# Minibinder design against Enterococcus ribokinase

The target is ribokinase from Enterococcus.

Target sequence: MSVVVVGSLNMDIVMLVDQMPIIGETLLGEDVRYFYGGKGANQAVATSKMNVPVKMVGKVGDDTFGDKLLLHMGMTQVAMSEVKREAGTRTGTAAIIKLPEDNAIIVLPGANQKITPEDVSEQVLDEANVLLVQLEIPLATVAETLHQAKEKGVKTILNPAPYHPDVIELIKDVDYITPNEAEFARMMGHEEEDVTDVEADMLAWSKEHTTRLLVTRGGAGVSYVEAGQVKTVAAPKVQVADTTGAGDTFNGIFAAGLDQDVDFETAVKQAVYGASLAVTKMGAQTAMPTKKQLTKFMTE

Starting binder sequence: SFFKDFLIESESPEEFAEKFKEIFLEEVEEMLDSGLDDEEVIEFIESVIKNLENLEKNEDFSEEMLEAIDELIDYLEEEKEEFE

All structures and binding effects described here are predicted by computation, not measured in a laboratory.

## 1. N51K

With N51K, predicted affinity for the target improves. Asn51, in the binder's third helix, hydrogen bonds to the target's Gln77 and to the backbone of Thr76. Lysine keeps the Thr76 bond and trades Gln77 for the backbone of Gly74, while the binder's Glu30 loses contact with the target's Phe35.

These backbone groups lie where a target helix ends. Exposed carbonyls at a helix end generally welcome a positive charge, which may explain the gain. This variant becomes the parent.

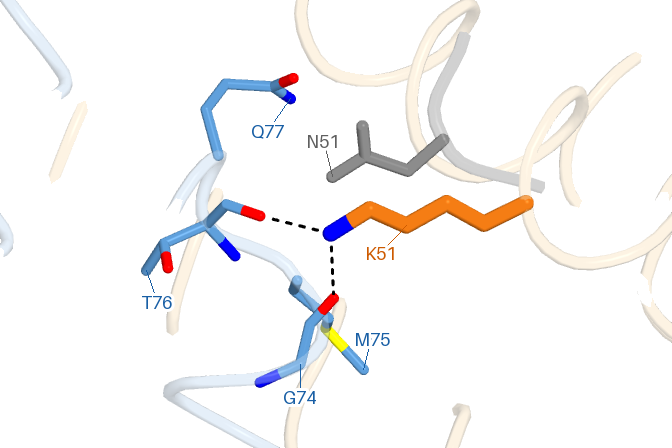
N51K beside the target's Gly74, Met75, Thr76 and Gln77, with the old side chain in gray, the new one in orange and target residues in blue. Dashes in these pictures mark polar contacts in a single prediction; the description keeps to bonds found in a majority of the models.

## 2. S34A

Incorporating S34A is not expected to alter affinity appreciably. In the parent, Ser34 of the binder's second helix only grazes the target's Lys281 and Thr286, and alanine does the same. The serine hydroxyl therefore seems to contribute little in this setting. The parent keeps Ser34.

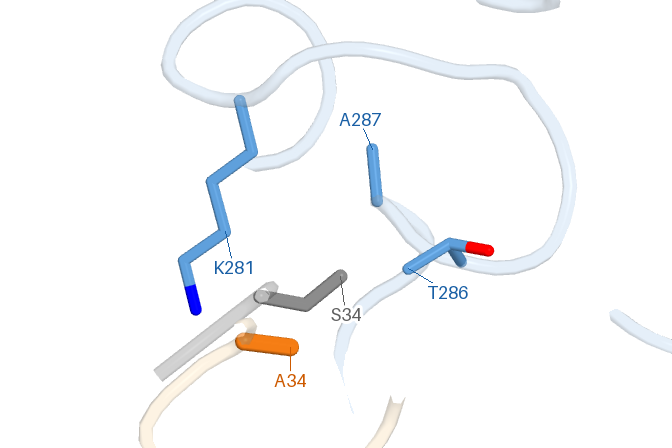
S34A near the target's Lys281, Thr286 and Ala287.

## 3. F6V

The F6V variant is predicted to bind more tightly than the parent. Phe6, in the binder's first helix, rests against the target's Asp67 and Leu71. Valine retains these contacts and adds Leu70, and the binder's Phe3 now reaches Leu71. The salt bridge from the binder's Glu9 to the target's Arg85 is lost, as is the packing of the binder's Glu27 against the target's His72.

A compact, branched side chain plausibly fits these leucines better than a large ring and lets the helix settle against them. F6V is carried forward.

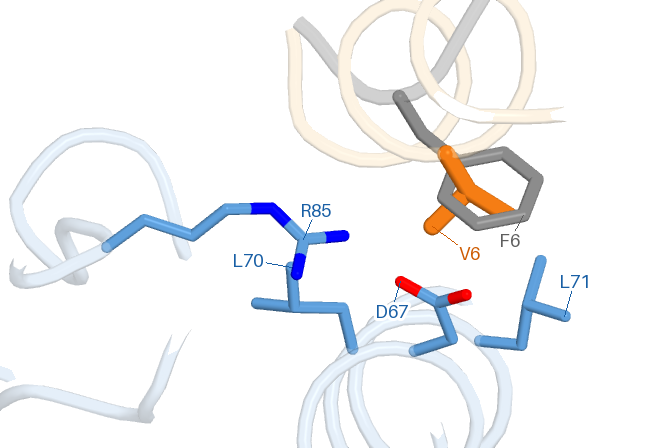
F6V with the target's Asp67, Leu70, Leu71 and Arg85.

## 4. F2I and L32V

With F2I and L32V together, the binder's modeled affinity is about that of the parent. In the first helix, Phe2 lies against the target's Gly74 and Met80, whereas isoleucine touches Leu70 and Met80. The binder's Phe3 also picks up the target's Met75. Position 32, in the second helix, has no lasting target contact as leucine or valine.

One set of nonpolar contacts appears to replace another of similar value, suggesting that position 2 does not need a ring. Neither mutation is kept.

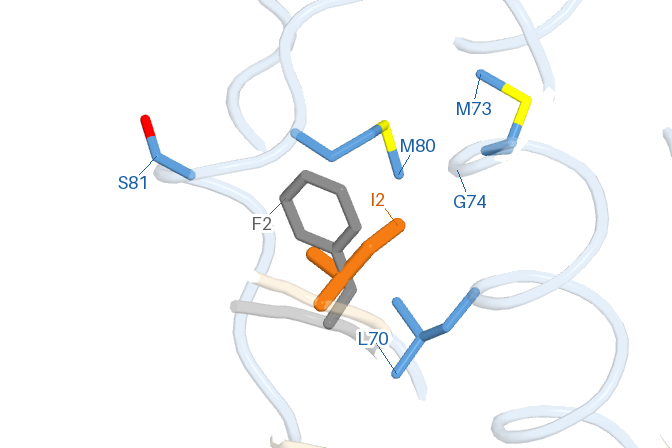
F2I among the target's Leu70, Met73, Gly74, Met80 and Ser81.

## 5. D33E and L36Q

Introduce D33E and L36Q, and the result is a predicted decline in binding. Neither aspartate nor glutamate at position 33 of the binder's second helix holds a steady contact here. Leu36, in the following loop, brushes the target's Gln293, and glutamine brushes Thr290 as well. Between the mutated sites, the binder's Ser34 loses a hydrogen bond to the backbone of the target's Thr286. Farther away, the binder's Glu27 regains its packing against the target's His72.

The end of the helix may be disturbed, but these modest changes do not clearly explain the decline or identify the mutation responsible. The parent stays as it is.

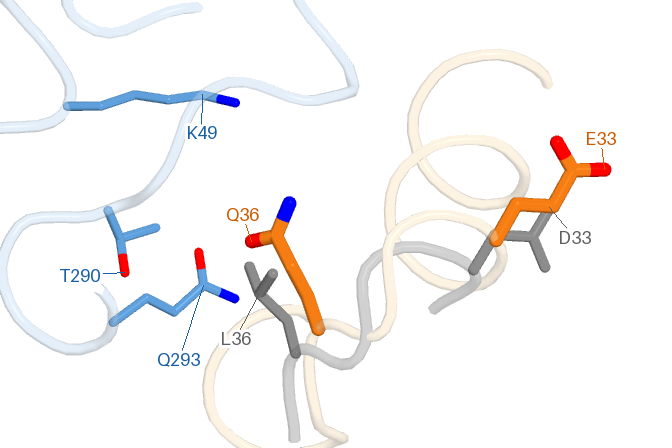
L36Q and D33E with the target's Lys49, Thr290 and Gln293.

## 6. F2S and E27L

Modeled together, F2S and E27L appear to enhance binding. Serine at binder position 2 gives up phenylalanine's contacts with the target's Gly74 and Met80, and instead sits against Leu70 and hydrogen bonds to its backbone. In the second helix, Glu27 hydrogen bonds to the target's His72, whereas leucine lies against His72 and Met75. The binder's Phe3 also gains contact with Met75.

Leucine may extend the nonpolar cover around Met75, and the small serine may leave Phe3 room to approach. Neither is tested alone, so the gain belongs to the pair. Both enter the parent.

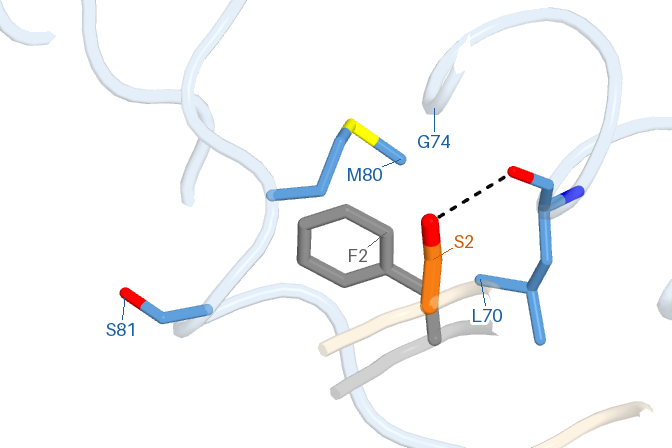
F2S beside the target's Leu70, Gly74, Met80 and Ser81.

## 7. V6A

With V6A, predicted affinity worsens sharply. The binder's Val6 contacts the target's Asp67, Leu70 and Leu71, but alanine makes no steady contact, and the binder shifts on the target. Its Ser2 loses both packing and hydrogen bonding with Leu70, and its Phe3 leaves Met75.

The earlier benefit of valine over phenylalanine evidently does not mean that smaller is always better. A lone methyl group is probably too short to hold the first helix in place. Val6 stays.

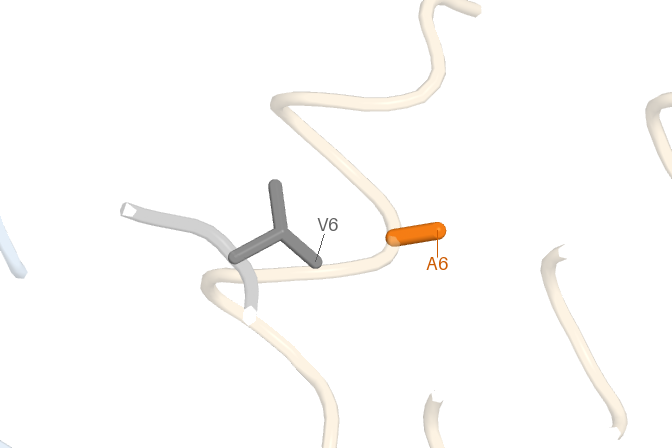
V6A, with the old binder laid onto the new pose and no target residue close enough to draw.

## 8. V6L and E40I

Incorporating V6L and E40I is expected to reduce affinity greatly. Leucine at binder position 6 keeps the target's Leu70 but loses valine's contacts with Asp67 and Leu71. In the third helix, Glu40 only skims the target's Lys292, while isoleucine rests on Gln293. The binder's Glu30 gains contact with the target's Phe35 and a hydrogen bond to Thr286, which the binder's Met31 also touches. However, Ser2 again parts from Leu70, and Phe3 from Met75.

The resemblance to V6A suggests that leucine's longer shape unseats the first helix, although E40I may contribute. Both mutations are dropped.

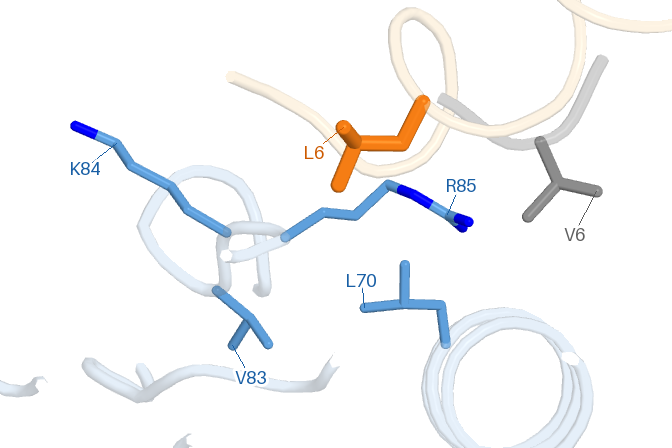
V6L with the target's Leu70, Val83, Lys84 and Arg85, showing the old binder laid onto the new pose.

## 9. E30R

The E30R variant is predicted to bind far less tightly than the parent. Glu30, in the binder's second helix, lies against the target's Thr286. With arginine, the binder cannot be placed reliably on the target, so there are no new contacts to interpret.

The longer side chain or reversed charge could be unsuitable on a target face that carries Arg33, Lys68 and Lys281. The lost contact alone does not explain so large an effect. Glu30 is retained.

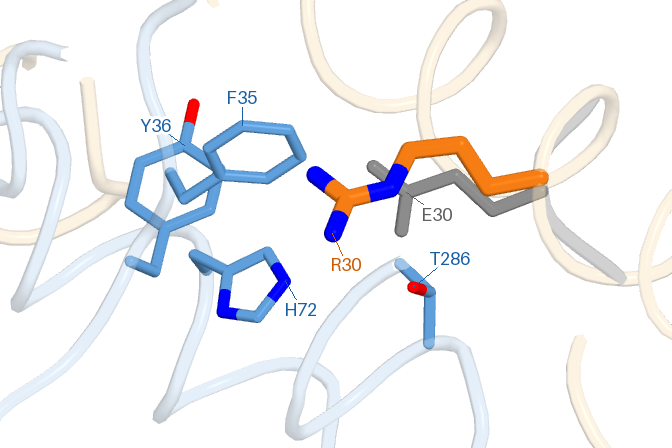
E30R laid onto the earlier design's pose, near the target's Phe35, Tyr36, His72 and Thr286.

## 10. F20N and F24S

With F20N and F24S, the binder falls far short of the parent in predicted binding. Phe20 and Phe24 sit one turn apart in the binder's second helix, and both press against the target's Met75. The variant yields no dependable bound arrangement.

Methionine's flexible, nonpolar side chain pairs well with aromatic rings. Small polar replacements probably remove that cover and may also weaken the binder's own core. Their separate effects are unknown, and both phenylalanines stay.

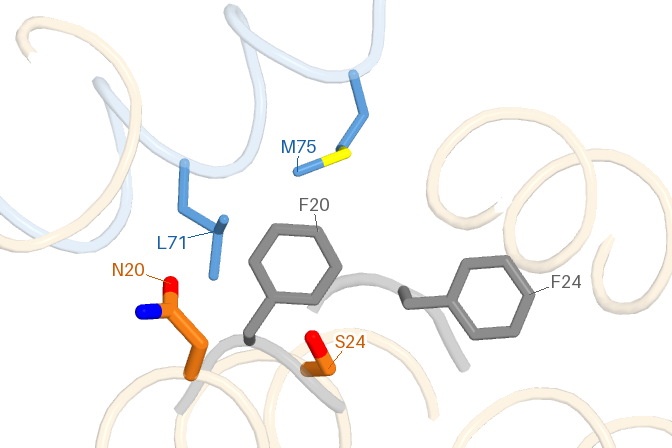
F20N and F24S near the target's Leu71 and Met75.

## 11. F20W

Introduce F20W, and a steep decline in binding is predicted. Tryptophan touches the target's Met75, as the binder's Phe20 does, but the binder changes position. Its Phe3 moves from Met75 to Met80, and its Ser2 loses hold of Leu70. New contacts from the binder's Ile23 to the target's Tyr36, and from Glu30 to Phe35, do not compensate.

Being aromatic appears insufficient here: the larger ring system probably crowds a space that phenylalanine already fills. The parent is unchanged.

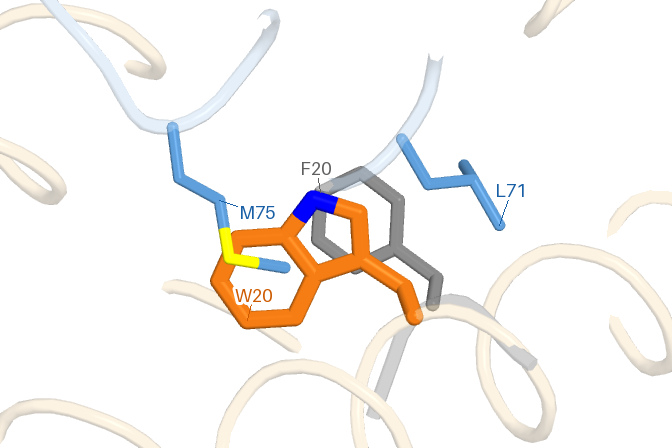
F20W beside the target's Leu71 and Met75.

## 12. F24K and E30I

Modeled as a pair, F24K and E30I appear to impair binding severely. In the parent's second helix, Phe24 meets the target's Met75 and Glu30 meets Thr286. The variant has no trustworthy placement on the target.

Lysine brings a charge into a nonpolar cluster, and isoleucine removes an acid from a partly basic region. Either could be costly, and both positions have already changed in variants with large predicted losses. Neither mutation is adopted.

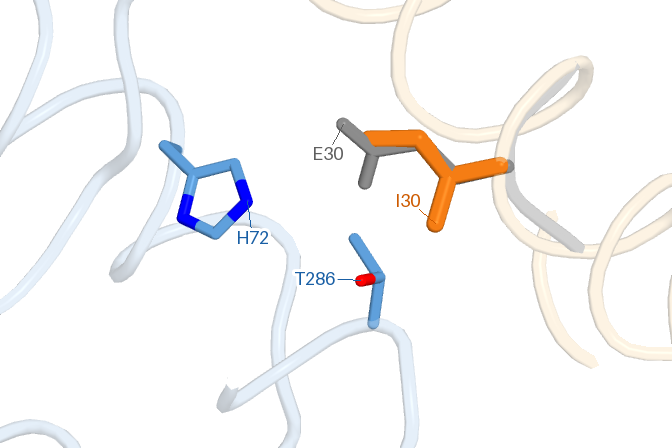
E30I laid onto the earlier design's pose, near the target's His72 and Thr286.

## 13. F3A

With F3A, predicted affinity drops markedly. Phe3, in the binder's first helix, covers the target's Leu71, Gly74 and Met75, while alanine makes no lasting contact. The binder's Ser2 also detaches from the target's Leu70, and its Val6 from Asp67, although its Lys19 gains contact with Leu71.

Glycine has no side chain, so Gly74 leaves a flat patch where a ring can lie close to the target helix. Phe3 probably uses this patch to anchor itself and its neighbors. It remains in the parent.

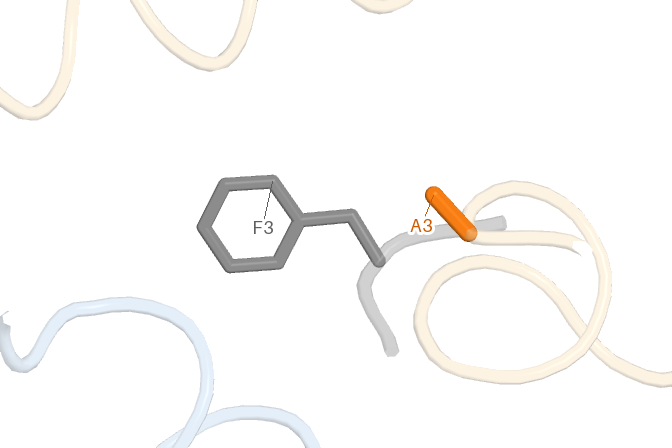
F3A, with the old binder laid onto the new pose and no target residue near enough to show.

## 14. V6F and K19Y

Incorporating V6F and K19Y is expected to lower affinity substantially. Phenylalanine at binder position 6 retains valine's contacts with the target's Asp67, Leu70 and Leu71 and adds Arg85. In the second helix, Lys19 forms a salt bridge with Asp67, which tyrosine exchanges for packing against the target's Thr64, Lys68 and Leu71. The binder's Phe3 leaves Met75 for Leu70 and Met80, its Ser2 loses Leu70, and its Ile23 gains the target's Tyr36.

Broader contact need not mean a better fit. The decline agrees with the preference for valine in variant 3, but the lost salt bridge may matter too. Both mutations are set aside.

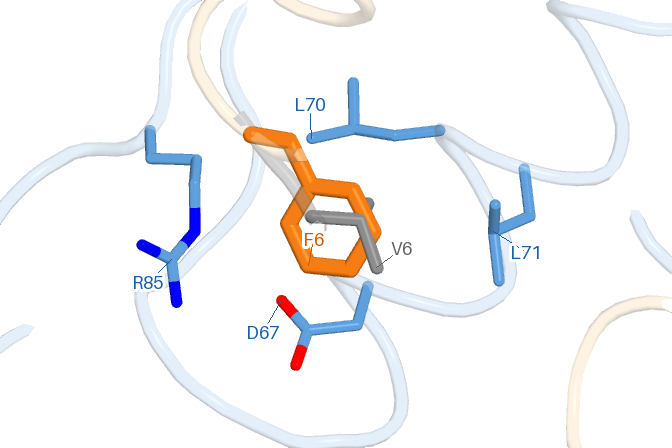
V6F with the target's Asp67, Leu70, Leu71 and Arg85.

## 15. D5R and I23V

The D5R and I23V variant is predicted to bind more tightly than the parent. Asp5, in the binder's first helix, makes only glancing contact with the target's Leu70, Val83 and Arg85. Arginine hydrogen bonds to the backbone of Met80 and Val83. In the second helix, valine keeps Ile23's contacts with the target's Lys68, Leu71, His72 and Met75 and adds Tyr36.

Salt bridges form from the binder's Glu9 to the target's Arg85 and from Glu26 to Lys68, and Glu30 meets the target's Phe35. Meanwhile, the binder's Phe24 and Leu27 lose contact with Met75, and its Ser34 loses a backbone hydrogen bond with the target's Lys281.

Arginine's reach suits exposed backbone carbonyls, and the smaller valine may let the helix seat more closely, though their contributions cannot be separated. Both are carried forward.

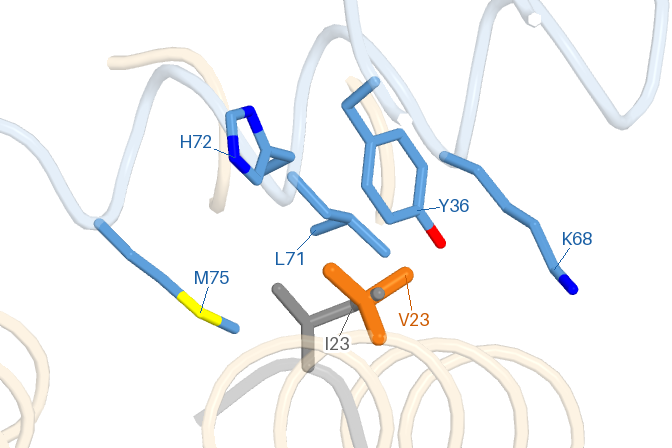
I23V among the target's Tyr36, Lys68, Leu71, His72 and Met75.

## Resulting design

Variant 15 is the best design overall. It carries F2S, D5R, F6V, I23V, E27L and N51K, has a confidently modeled interface, and is predicted to bind far better than the starting binder.

Final binder sequence: SSFKRVLIESESPEEFAEKFKEVFLELVEEMLDSGLDDEEVIEFIESVIKKLENLEKNEDFSEEMLEAIDELIDYLEEEKEEFE

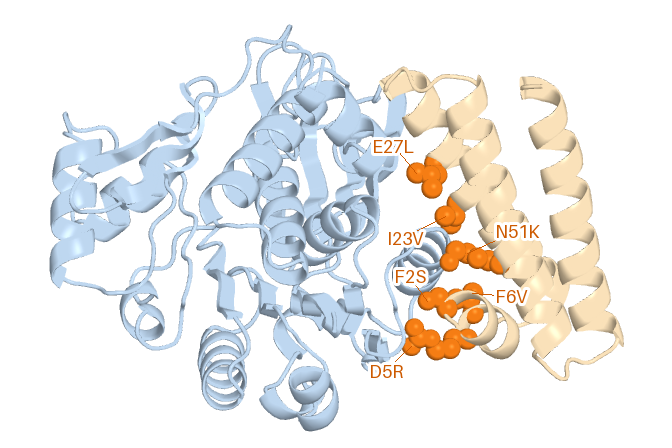
The whole final complex, with the target in pale blue, the binder in pale orange and side chains that differ from the start as orange spheres.

## What this target wants from a binder

The predictions favor a closely fitted nonpolar surface over the target's Leu70, Leu71, Gly74 and Met75. On the binder, this means phenylalanine at positions 3 and 20 and valine at 6, supported by Val23 and by Phe44 and Val48 beside Met75. Leu27 against the target's His72 is favored together with Ser2, and Val23 together with Arg5.

Around that center, the predictions favor long, positive side chains that reach the target's backbone: Lys51 at Thr76, and Arg5 at Met80 and Val83. Complementary charges complete the modeled rim, with the binder's Lys19 facing Asp67, Glu9 facing Arg85, Glu22 and Glu26 facing Lys68, and Asp33 facing Arg33. Glutamate is the preferred residue among those tried at binder position 30, while positions 2, 32 and 34 appear more tolerant.

The predictions argue against alanine at binder positions 3 or 6, residues larger than valine at 6, tryptophan at 20 and arginine at 30. Polar replacements for Phe20 and Phe24 also look risky, although they appear only in paired mutations. Throughout the center, fit seems to matter more than bulk.